# Side-chain edits at the interface of a minibinder and a GFA family protein

The target is a GFA family protein from Roseobacteraceae.

Target sequence: MTAFNGHGRCLCGAVHYEIASPPVRTTICYCRFCQRASGGAQVILPVLARADFAFVTGDPATSTHVSEGSGKELNLRFCGDCGTRVAIEFERFPEMIGLYAGTLEDPSIVPLGPESAKQIFVSSARPGTVLWAGLPTYWNHAAAPDGTPEKAVTLARPMPVEEVRFD

Starting binder: SLAEAFAELRRVVQPMGDEAVFALFAFTRRYEAAESEAEGEAVFQESIAYFESIPGLRPIAERGRELFRER

Predicted complex (target, then binder):
Amino acid sequence: MTAFNGHGRCLCGAVHYEIASPPVRTTICYCRFCQRASGGAQVILPVLARADFAFVTGDPATSTHVSEGSGKELNLRFCGDCGTRVAIEFERFPEMIGLYAGTLEDPSIVPLGPESAKQIFVSSARPGTVLWAGLPTYWNHAAAPDGTPEKAVTLARPMPVEEVRFD
Amino acid sequence: SLAEAFAELRRVVQPMGDEAVFALFAFTRRYEAAESEAEGEAVFQESIAYFESIPGLRPIAERGRELFRER
């Protein structure tokens, strides 16, 4: 059995981090903020307890943004030398930290099962985007502002976003 | 047991928003750190009060009360 590898780094290696426990939740987000922040079609964002996370090499820079949905700050942590975004800190959830999944040395530790992961804001996915099968999938948010859960769609197979029916 | 009750609540909240999921994770960590049965019960009851205070999460508080009675 392979040992748990909780290391991650930026592209150039100037920033390294370690996690002491596996992420507890993964959000796959297609919103425009995440597209712009990553330069990609979506972000795969495993989240874990902040207490189990440490930068062990380097001093990553911070870019602070305000979420349009919550009005709370998001701190994007990135390598000042190569620009790689490695983590995101949340004013809304200060005891948690999100990782940019592609910066993990072992990407297999990202939980992607239906009990751990969800897809959100698929309404903003680029045309032709193929959505993950088997995950709770939401047109926009997973929950209303008052906490009421939104209705999820779970796909039996990967499908282009425009072929999925939402209420 | 309360450990089983927390585990069931974590399963129930998985399809919900991050506020419910992360709050229950935090309460579970506090429960696991408790040094007595009474302290653990107090943490569980605090979690129920938290969910009761949020209108969309009141069903989670109700489920928590059922699990507490069944332990």
């Amino acid at each position: 059995m392979t040992a748990f590898n909780g290391h991650g780094r930026c592209l150039c290696g100037a920033v390294h981090y370690e996690i002491a426990s596996p992420p507890v939740r993964t959000t796959i987000c297609y919103c425009r903020f995440c597209q712009r922040a990553s330069g990609g079609a979506q972000v795969i964002l495993p989240v874990l307890a902040r207490a189990d996370f440490a930068f062990v090499t380097g001093d990553p820079a911070t870019s602070t943004h305000v979420s349009e949905g919550s009005g709370k700050e998001l701190n994007l942590r990135f390598c000042g030398d190569c620009g790689t975004r490695v983590a995101i800190e949340f004013e809304r959830f200060p005891e948690m930290i999100g990782l940019y999944a592609g910066t993990l040395e072992d990407p297999s530790i990202v939980p992607l099962g239906p009990e751990s992961a969800k897809q959100i804001f698929v309404s903003s996915a680029r045309p032709g985007t193929v959505l993950w099968a088997g995950l709770p999938t939401y047109w926009n948010h997973a929950a209303a502002p008052d906490g009421t859960p939104e209705k999820a769609v779970t796909l039996a197979r990967p499908m282009p976003v425009e072929e999925v029916r939402f209420d | 047991s309360l450990a089983e009750a927390f585990a069931e609540l974590r399963r129930v909240v998985q399809p919900m928003g991050d506020e419910a999921v992360f709050a229950l994770f935090a309460f579970t960590r506090r429960y696991e750190a408790a040094e007595s049965e009474a302290e653990g019960e107090a943490v569980f009851q605090e979690s129920i009060a938290y969910f009761e205070s949020i209108p969309g999460l009141r069903p989670i508080a109700e489920r928590g009360r059922e699990l507490f009675r069944e332990r």

All structures here are computer models, and the effects on binding are predicted from them rather than measured.

## The second helix and the preceding loop

The mutant Phe22→Ile + Phe25→Tyr + Ala26→Leu is expected to enhance affinity. Ile22 keeps the hydrophobic contacts with target Val47, Phe93 and Met96, exchanging Arg25 for Val24 and Leu48. Tyr25 leaves target Met96 but gains a hydrogen bond to target Asp52, and Leu26 reaches target Ala49 and Glu95. Any of the three could contribute, and all are carried forward as the parent, the best design so far.

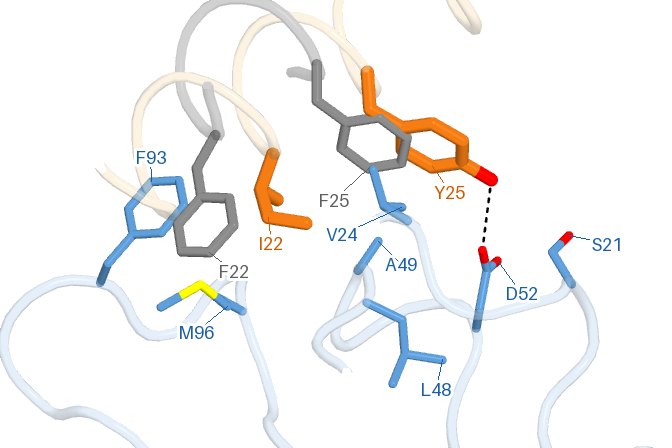
Phe22→Ile and Phe25→Tyr near target Val24, Leu48, Asp52 and Phe93, with old side chains gray, new ones orange and target residues blue. These views use one predicted model apiece and draw its polar contacts as dashes; only those that persist from model to model count as bonds in the text.

For Met16→Tyr + Ser47→Met, the predicted effect is positive. Like methionine, Tyr16 rests against target Pro149 and hydrogen-bonds through its backbone to target Arg25, while binder position 47 makes no stable contact. Aromatic rings often pack well against proline, but the unchanged contacts leave the gain unexplained. This mutant becomes the parent.

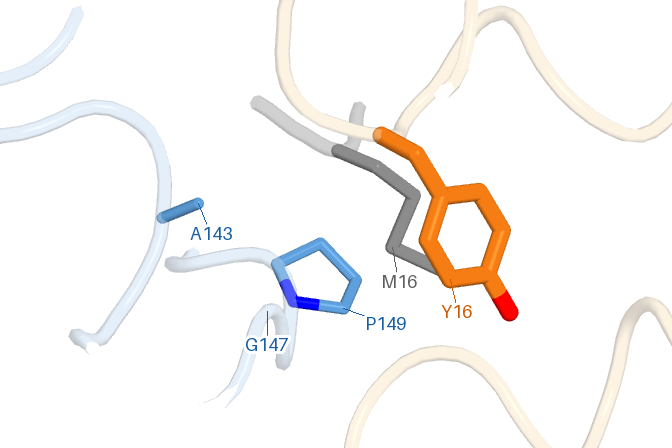
Met16→Tyr near target Ala143, Gly147 and Pro149.

Glu19→Gln + Gly56→Met is predicted to be damaging. Neutral Gln19 loses the salt bridge to target Arg92. In the binder's fourth helix, Met56 loses glycine's backbone hydrogen bond to target Asp146, and neighbouring Leu57 leaves target Gly147. Either edit could be responsible, and the parent stays.

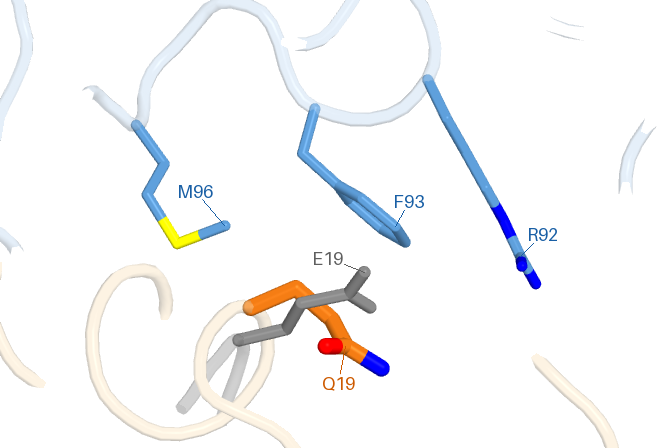
Glu19→Gln near target Arg92, Phe93 and Met96.

Pro15→Ser + Ile22→Glu + Arg29→Ser is expected to be a far weaker binder, and its placement on the target is uncertain. A charge in the hydrophobic patch that held Ile22 is a plausible cause, although the mutant also gives up Arg29, which forms a salt bridge with target Asp52 in the parent.

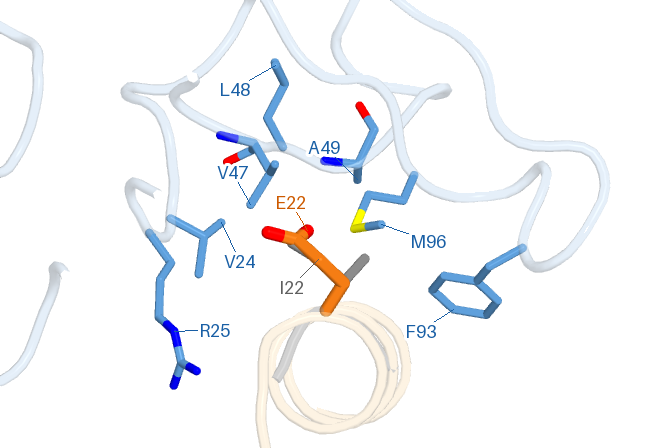
Ile22→Glu laid onto the parent's pose, among target Val24, Val47, Leu48, Phe93 and Met96.

Gly17→Ser + Leu26→Ile + Glu52→Asp is predicted to be advantageous. Ile26 meets the same target residues as leucine, Ala49 and Glu95. Ser17 only grazes the target, and the binder's Asp52, in its third helix, has no stable contact. Binder Glu19 shifts its packing from target Arg92 to Met96 while keeping its salt bridge. These small differences offer no clear explanation, but the mutant becomes the parent.

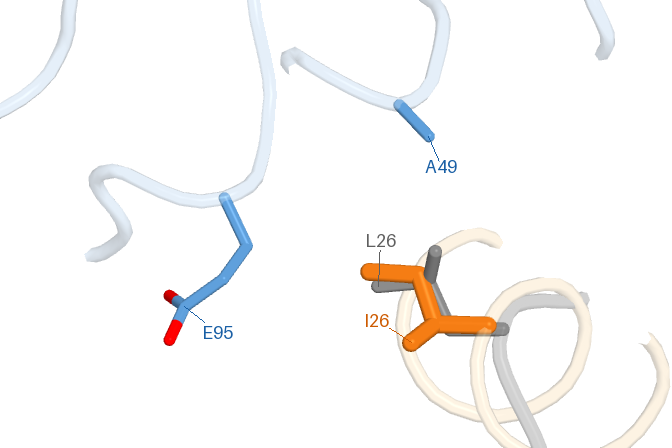
Leu26→Ile beside target Ala49 and Glu95.

The predicted effect of Glu19→Asp + Ile22→Leu + Arg29→Tyr is strongly negative, and no reliable pose emerges. The shorter Asp19 may fail to reach target Arg92, or leucine's different branching may fit the hydrophobic patch poorly. Arg29 only brushes target Ser21 in this parent, although a bulky replacement could still interfere.

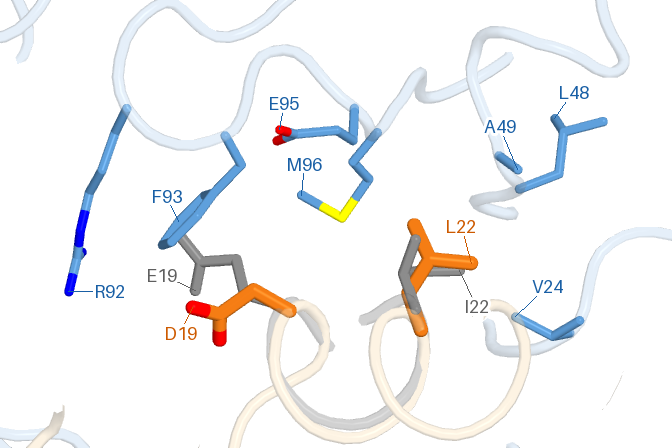
Ile22→Leu and Glu19→Asp near target Val24, Leu48, Arg92, Phe93 and Met96.

Glu19→Arg + Ala23→Leu is expected to reduce affinity. Arg19 puts a positive charge beside target Arg92, where glutamate formed a salt bridge. Leu23 gains packing against target Phe93, but the likely repulsion appears to outweigh any benefit.

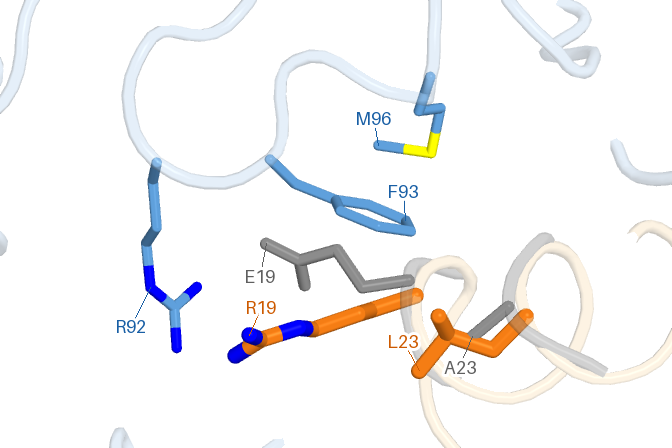
Glu19→Arg and Ala23→Leu near target Arg92, Phe93 and Met96.

## The start of the fourth helix and the polar site around position 18

Ile54→Phe + Gly56→Ala is predicted to be damaging. Phe54, in a binder loop, loses isoleucine's marginal contact with target Asp146. Ala56 touches target Gly147, but the backbone hydrogen bond to Asp146 disappears, as does Leu57's packing. Even a methyl group may prevent the two backbones from approaching closely.

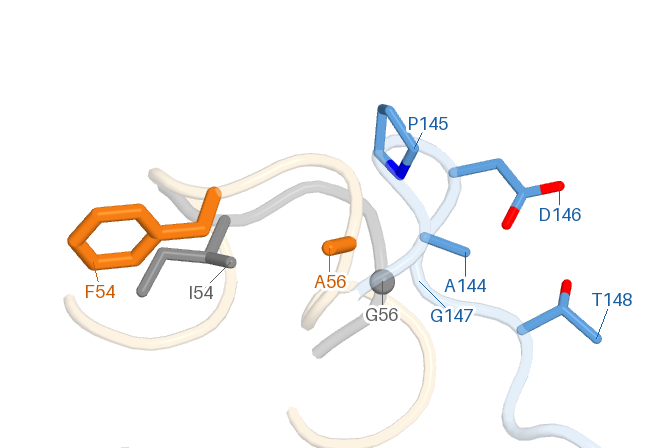
Gly56→Ala and Ile54→Phe beside target Asp146, Gly147 and Thr148.

Asp18→Gln + Ile22→Val + Ile54→Asn is expected to be a weaker binder. Gln18 keeps the hydrogen bond to target Thr27 but loses the salt bridges to target Arg25 and Lys118. The smaller Val22 retains only target Phe93 and Met96, suggesting an underfilled patch, while binder position 54 remains peripheral.

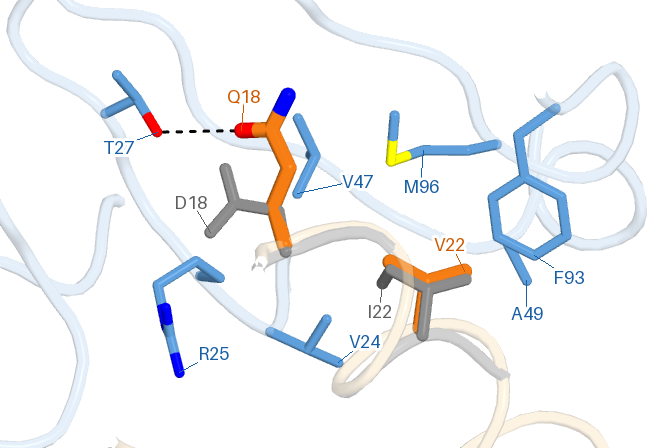
Ile22→Val and Asp18→Gln near target Val24, Arg25, Thr27, Val47 and Phe93.

Asp18→Asn + Arg29→Lys is predicted to be tolerated, with essentially no change, and the parent is retained. Asn18 also gives up both salt bridges, yet it hydrogen-bonds to target Thr27 and Lys118 and stays against Val47. Lys29 makes no lasting contact. Size and hydrogen bonding may therefore matter more than charge at binder position 18.

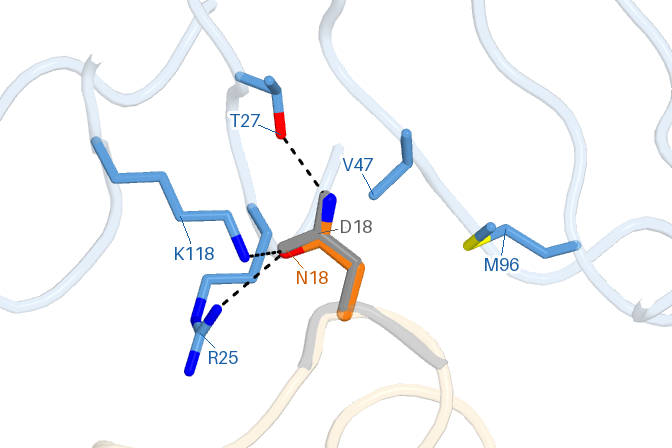
Asp18→Asn among target Arg25, Thr27, Val47 and Lys118.

Asp18→Pro + Tyr50→Ser + Pro55→Gln is expected to reduce affinity sharply. Pro18 touches only target Met96 and makes none of aspartate's polar contacts, a likely source of the loss. Binder positions 50 and 55 contribute little direct contact, although removing the large Tyr50 could disturb the binder's own core.

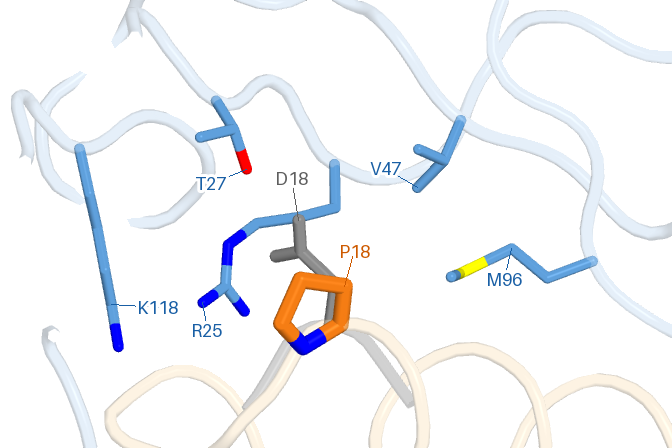
Asp18→Pro near target Arg25, Thr27, Met96 and Lys118.

For Pro15→Lys + Pro55→Ile, the predicted effect is negative. Lys15 makes fuller contact with target Pro149, and Ile55 skims target Asp146 as proline did. The contacts do not explain the result, though losing two prolines may loosen the binder's backbone.

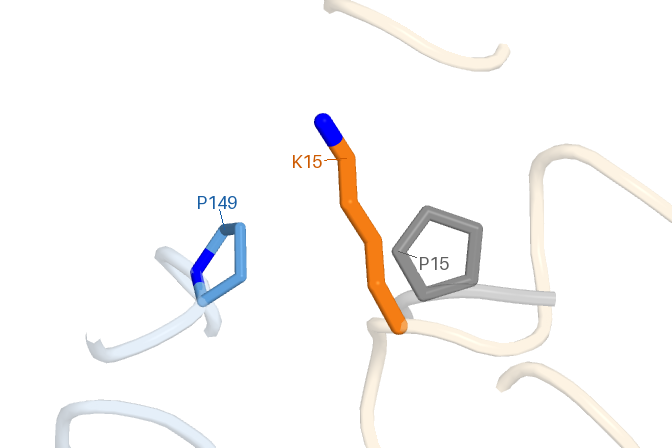
Pro15→Lys beside target Pro149.

Asp18→Tyr + Tyr50→Val is predicted to be severely damaging, and the model cannot place this mutant with confidence. An aromatic ring probably crowds the site that aspartate occupies between target Arg25, Thr27 and Lys118. However, Tyr50 is again replaced, so the two effects cannot be separated.

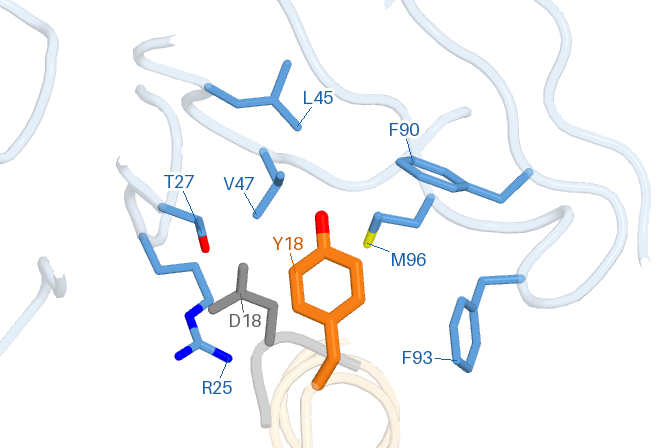
Asp18→Tyr near target Arg25, Thr27, Leu45, Val47 and Phe90.

## Contacts with the target's arginines and the rim of the site

Pro15→Phe + Glu19→Ala + Ile54→Thr is expected to be a weaker binder. Phe15 lies against target Pro149 and Thr54 makes no stable contact. Ala19 keeps target Phe93 but loses Met96 and the Arg92 salt bridge. Binder Tyr16 and Tyr25 also lose their hydrogen bonds to the target, so the cost may be spread across the interface.

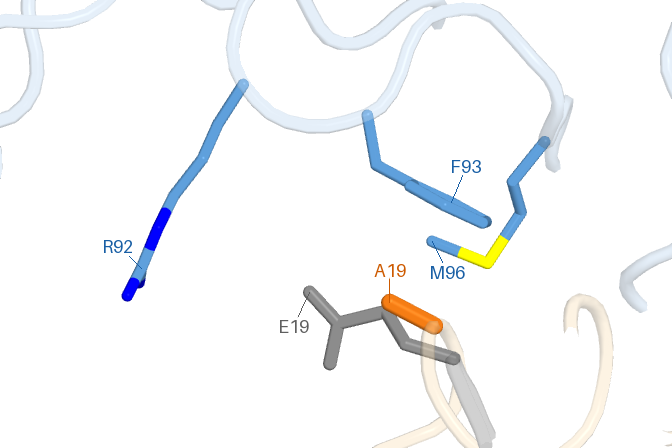
Glu19→Ala near target Arg92, Phe93 and Met96.

Gln14→Ser + Glu19→Gln + Gly56→Ser has a negative predicted effect. Ser14, in the binder's first helix, loses the backbone hydrogen bond to target Arg25, as does Tyr16. Gln19 again lacks the salt bridge to target Arg92, and Ser56 the bond to target Asp146. A few new contacts, including binder Ala23 with target Phe93, apparently fail to compensate.

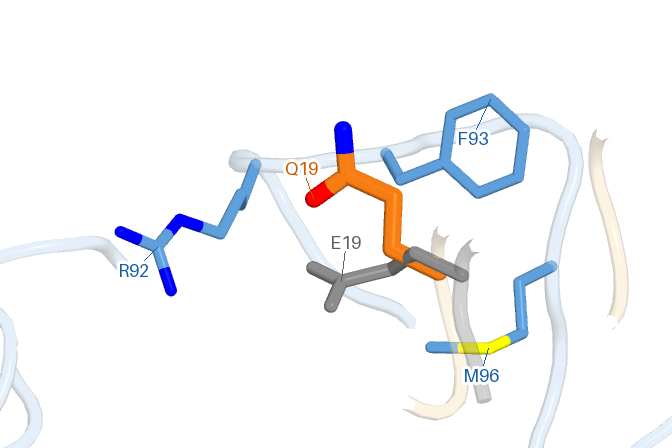
Glu19→Gln alongside target Arg92, Phe93 and Met96.

Tyr25→Ile + Gly56→Tyr is predicted to be highly damaging. Ile25 keeps target Val24 but loses Ala49 and the hydrogen bond to target Asp52, and binder Ile26 also leaves Ala49. Tyr56 contacts target Gly147 in place of Leu57, without the backbone bond. Weakening two separate regions at once may explain the size of the loss.

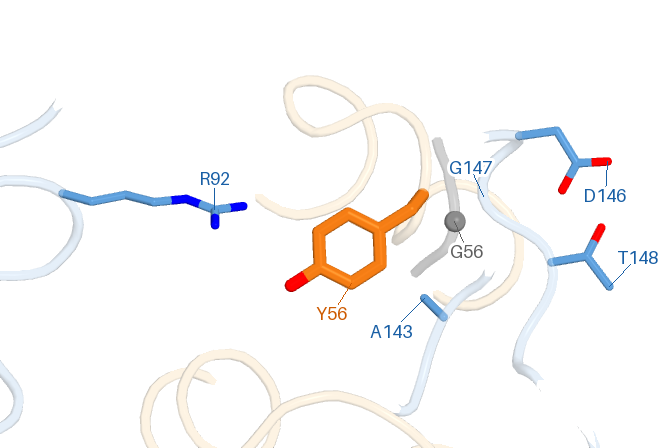
Gly56→Tyr near target Ala143, Asp146, Gly147 and Thr148.

Gln14→Trp + Gly17's successor Ser17→Tyr + Gly56→Gln is expected to reduce affinity. Trp14 keeps its backbone bond and spreads over target Arg25, Glu115, Ser116 and Ala117, while Tyr17 reaches target His141. However, Gln56 loses the bond to target Asp146, and binder Tyr25, Ile26 and Leu57 each lose a contact. The added surface does not seem to offset these losses.

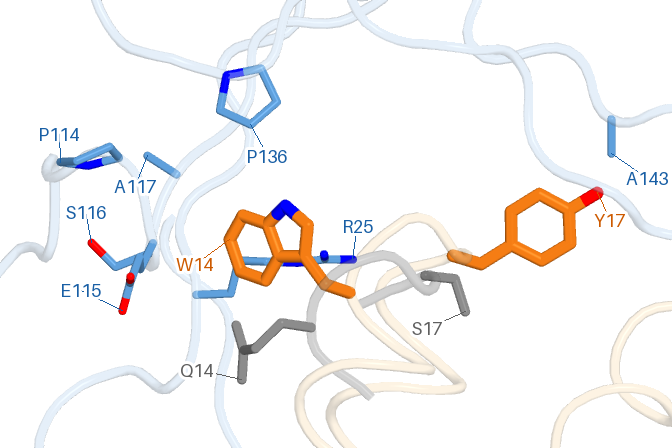
Gln14→Trp and Ser17→Tyr near target Arg25, Glu115, Ser116, Ala117 and Ala143.

## The interface as a whole

The best design carries Met16→Tyr + Gly17→Ser + Phe22→Ile + Phe25→Tyr + Ala26→Ile + Ser47→Met + Glu52→Asp. It is expected to be a much stronger binder than the starting design, and its interface is modelled with confidence.

Final binder: SLAEAFAELRRVVQPYSDEAVIALYIFTRRYEAAESEAEGEAVFQEMIAYFDSIPGLRPIAERGRELFRER

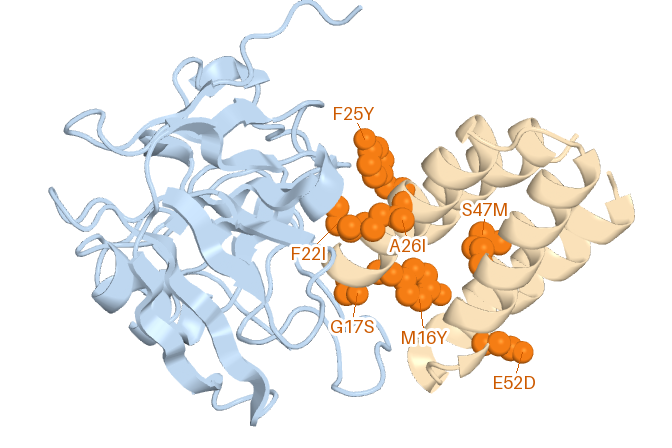
The final complex, with the target pale blue, the binder pale orange and side chains that differ from the start as orange spheres.

Because every mutant combines edits, the preferences of single positions are inferences. On the binder's second helix, the predictions favor isoleucine at 22, filling the patch formed by target Val24, Val47, Leu48, Phe93 and Met96. They favor tyrosine at 25, which combines packing with a hydrogen bond to target Asp52, and an aliphatic residue at 26 against target Ala49. Binder position 18 suits a short polar side chain, aspartate or asparagine, near target Thr27 and Lys118. Position 19 suits glutamate, which has the length and charge to pair with target Arg92.

On the flanks, the predictions favor keeping the backbone bonds from binder positions 14 and 16 to target Arg25, with Tyr16 against target Pro149. They also favor glycine at binder position 56, since every replacement tried loses both the bond to target Asp146 and Leu57's contact with target Gly147.

The changes to avoid in the binder, according to these predictions, are a charged, smaller or differently branched residue at 22, a longer side chain or proline at 18, loss of the glutamate at 19, and any side chain at 56. Extra packing at the rim is not expected to make up for losing these contacts.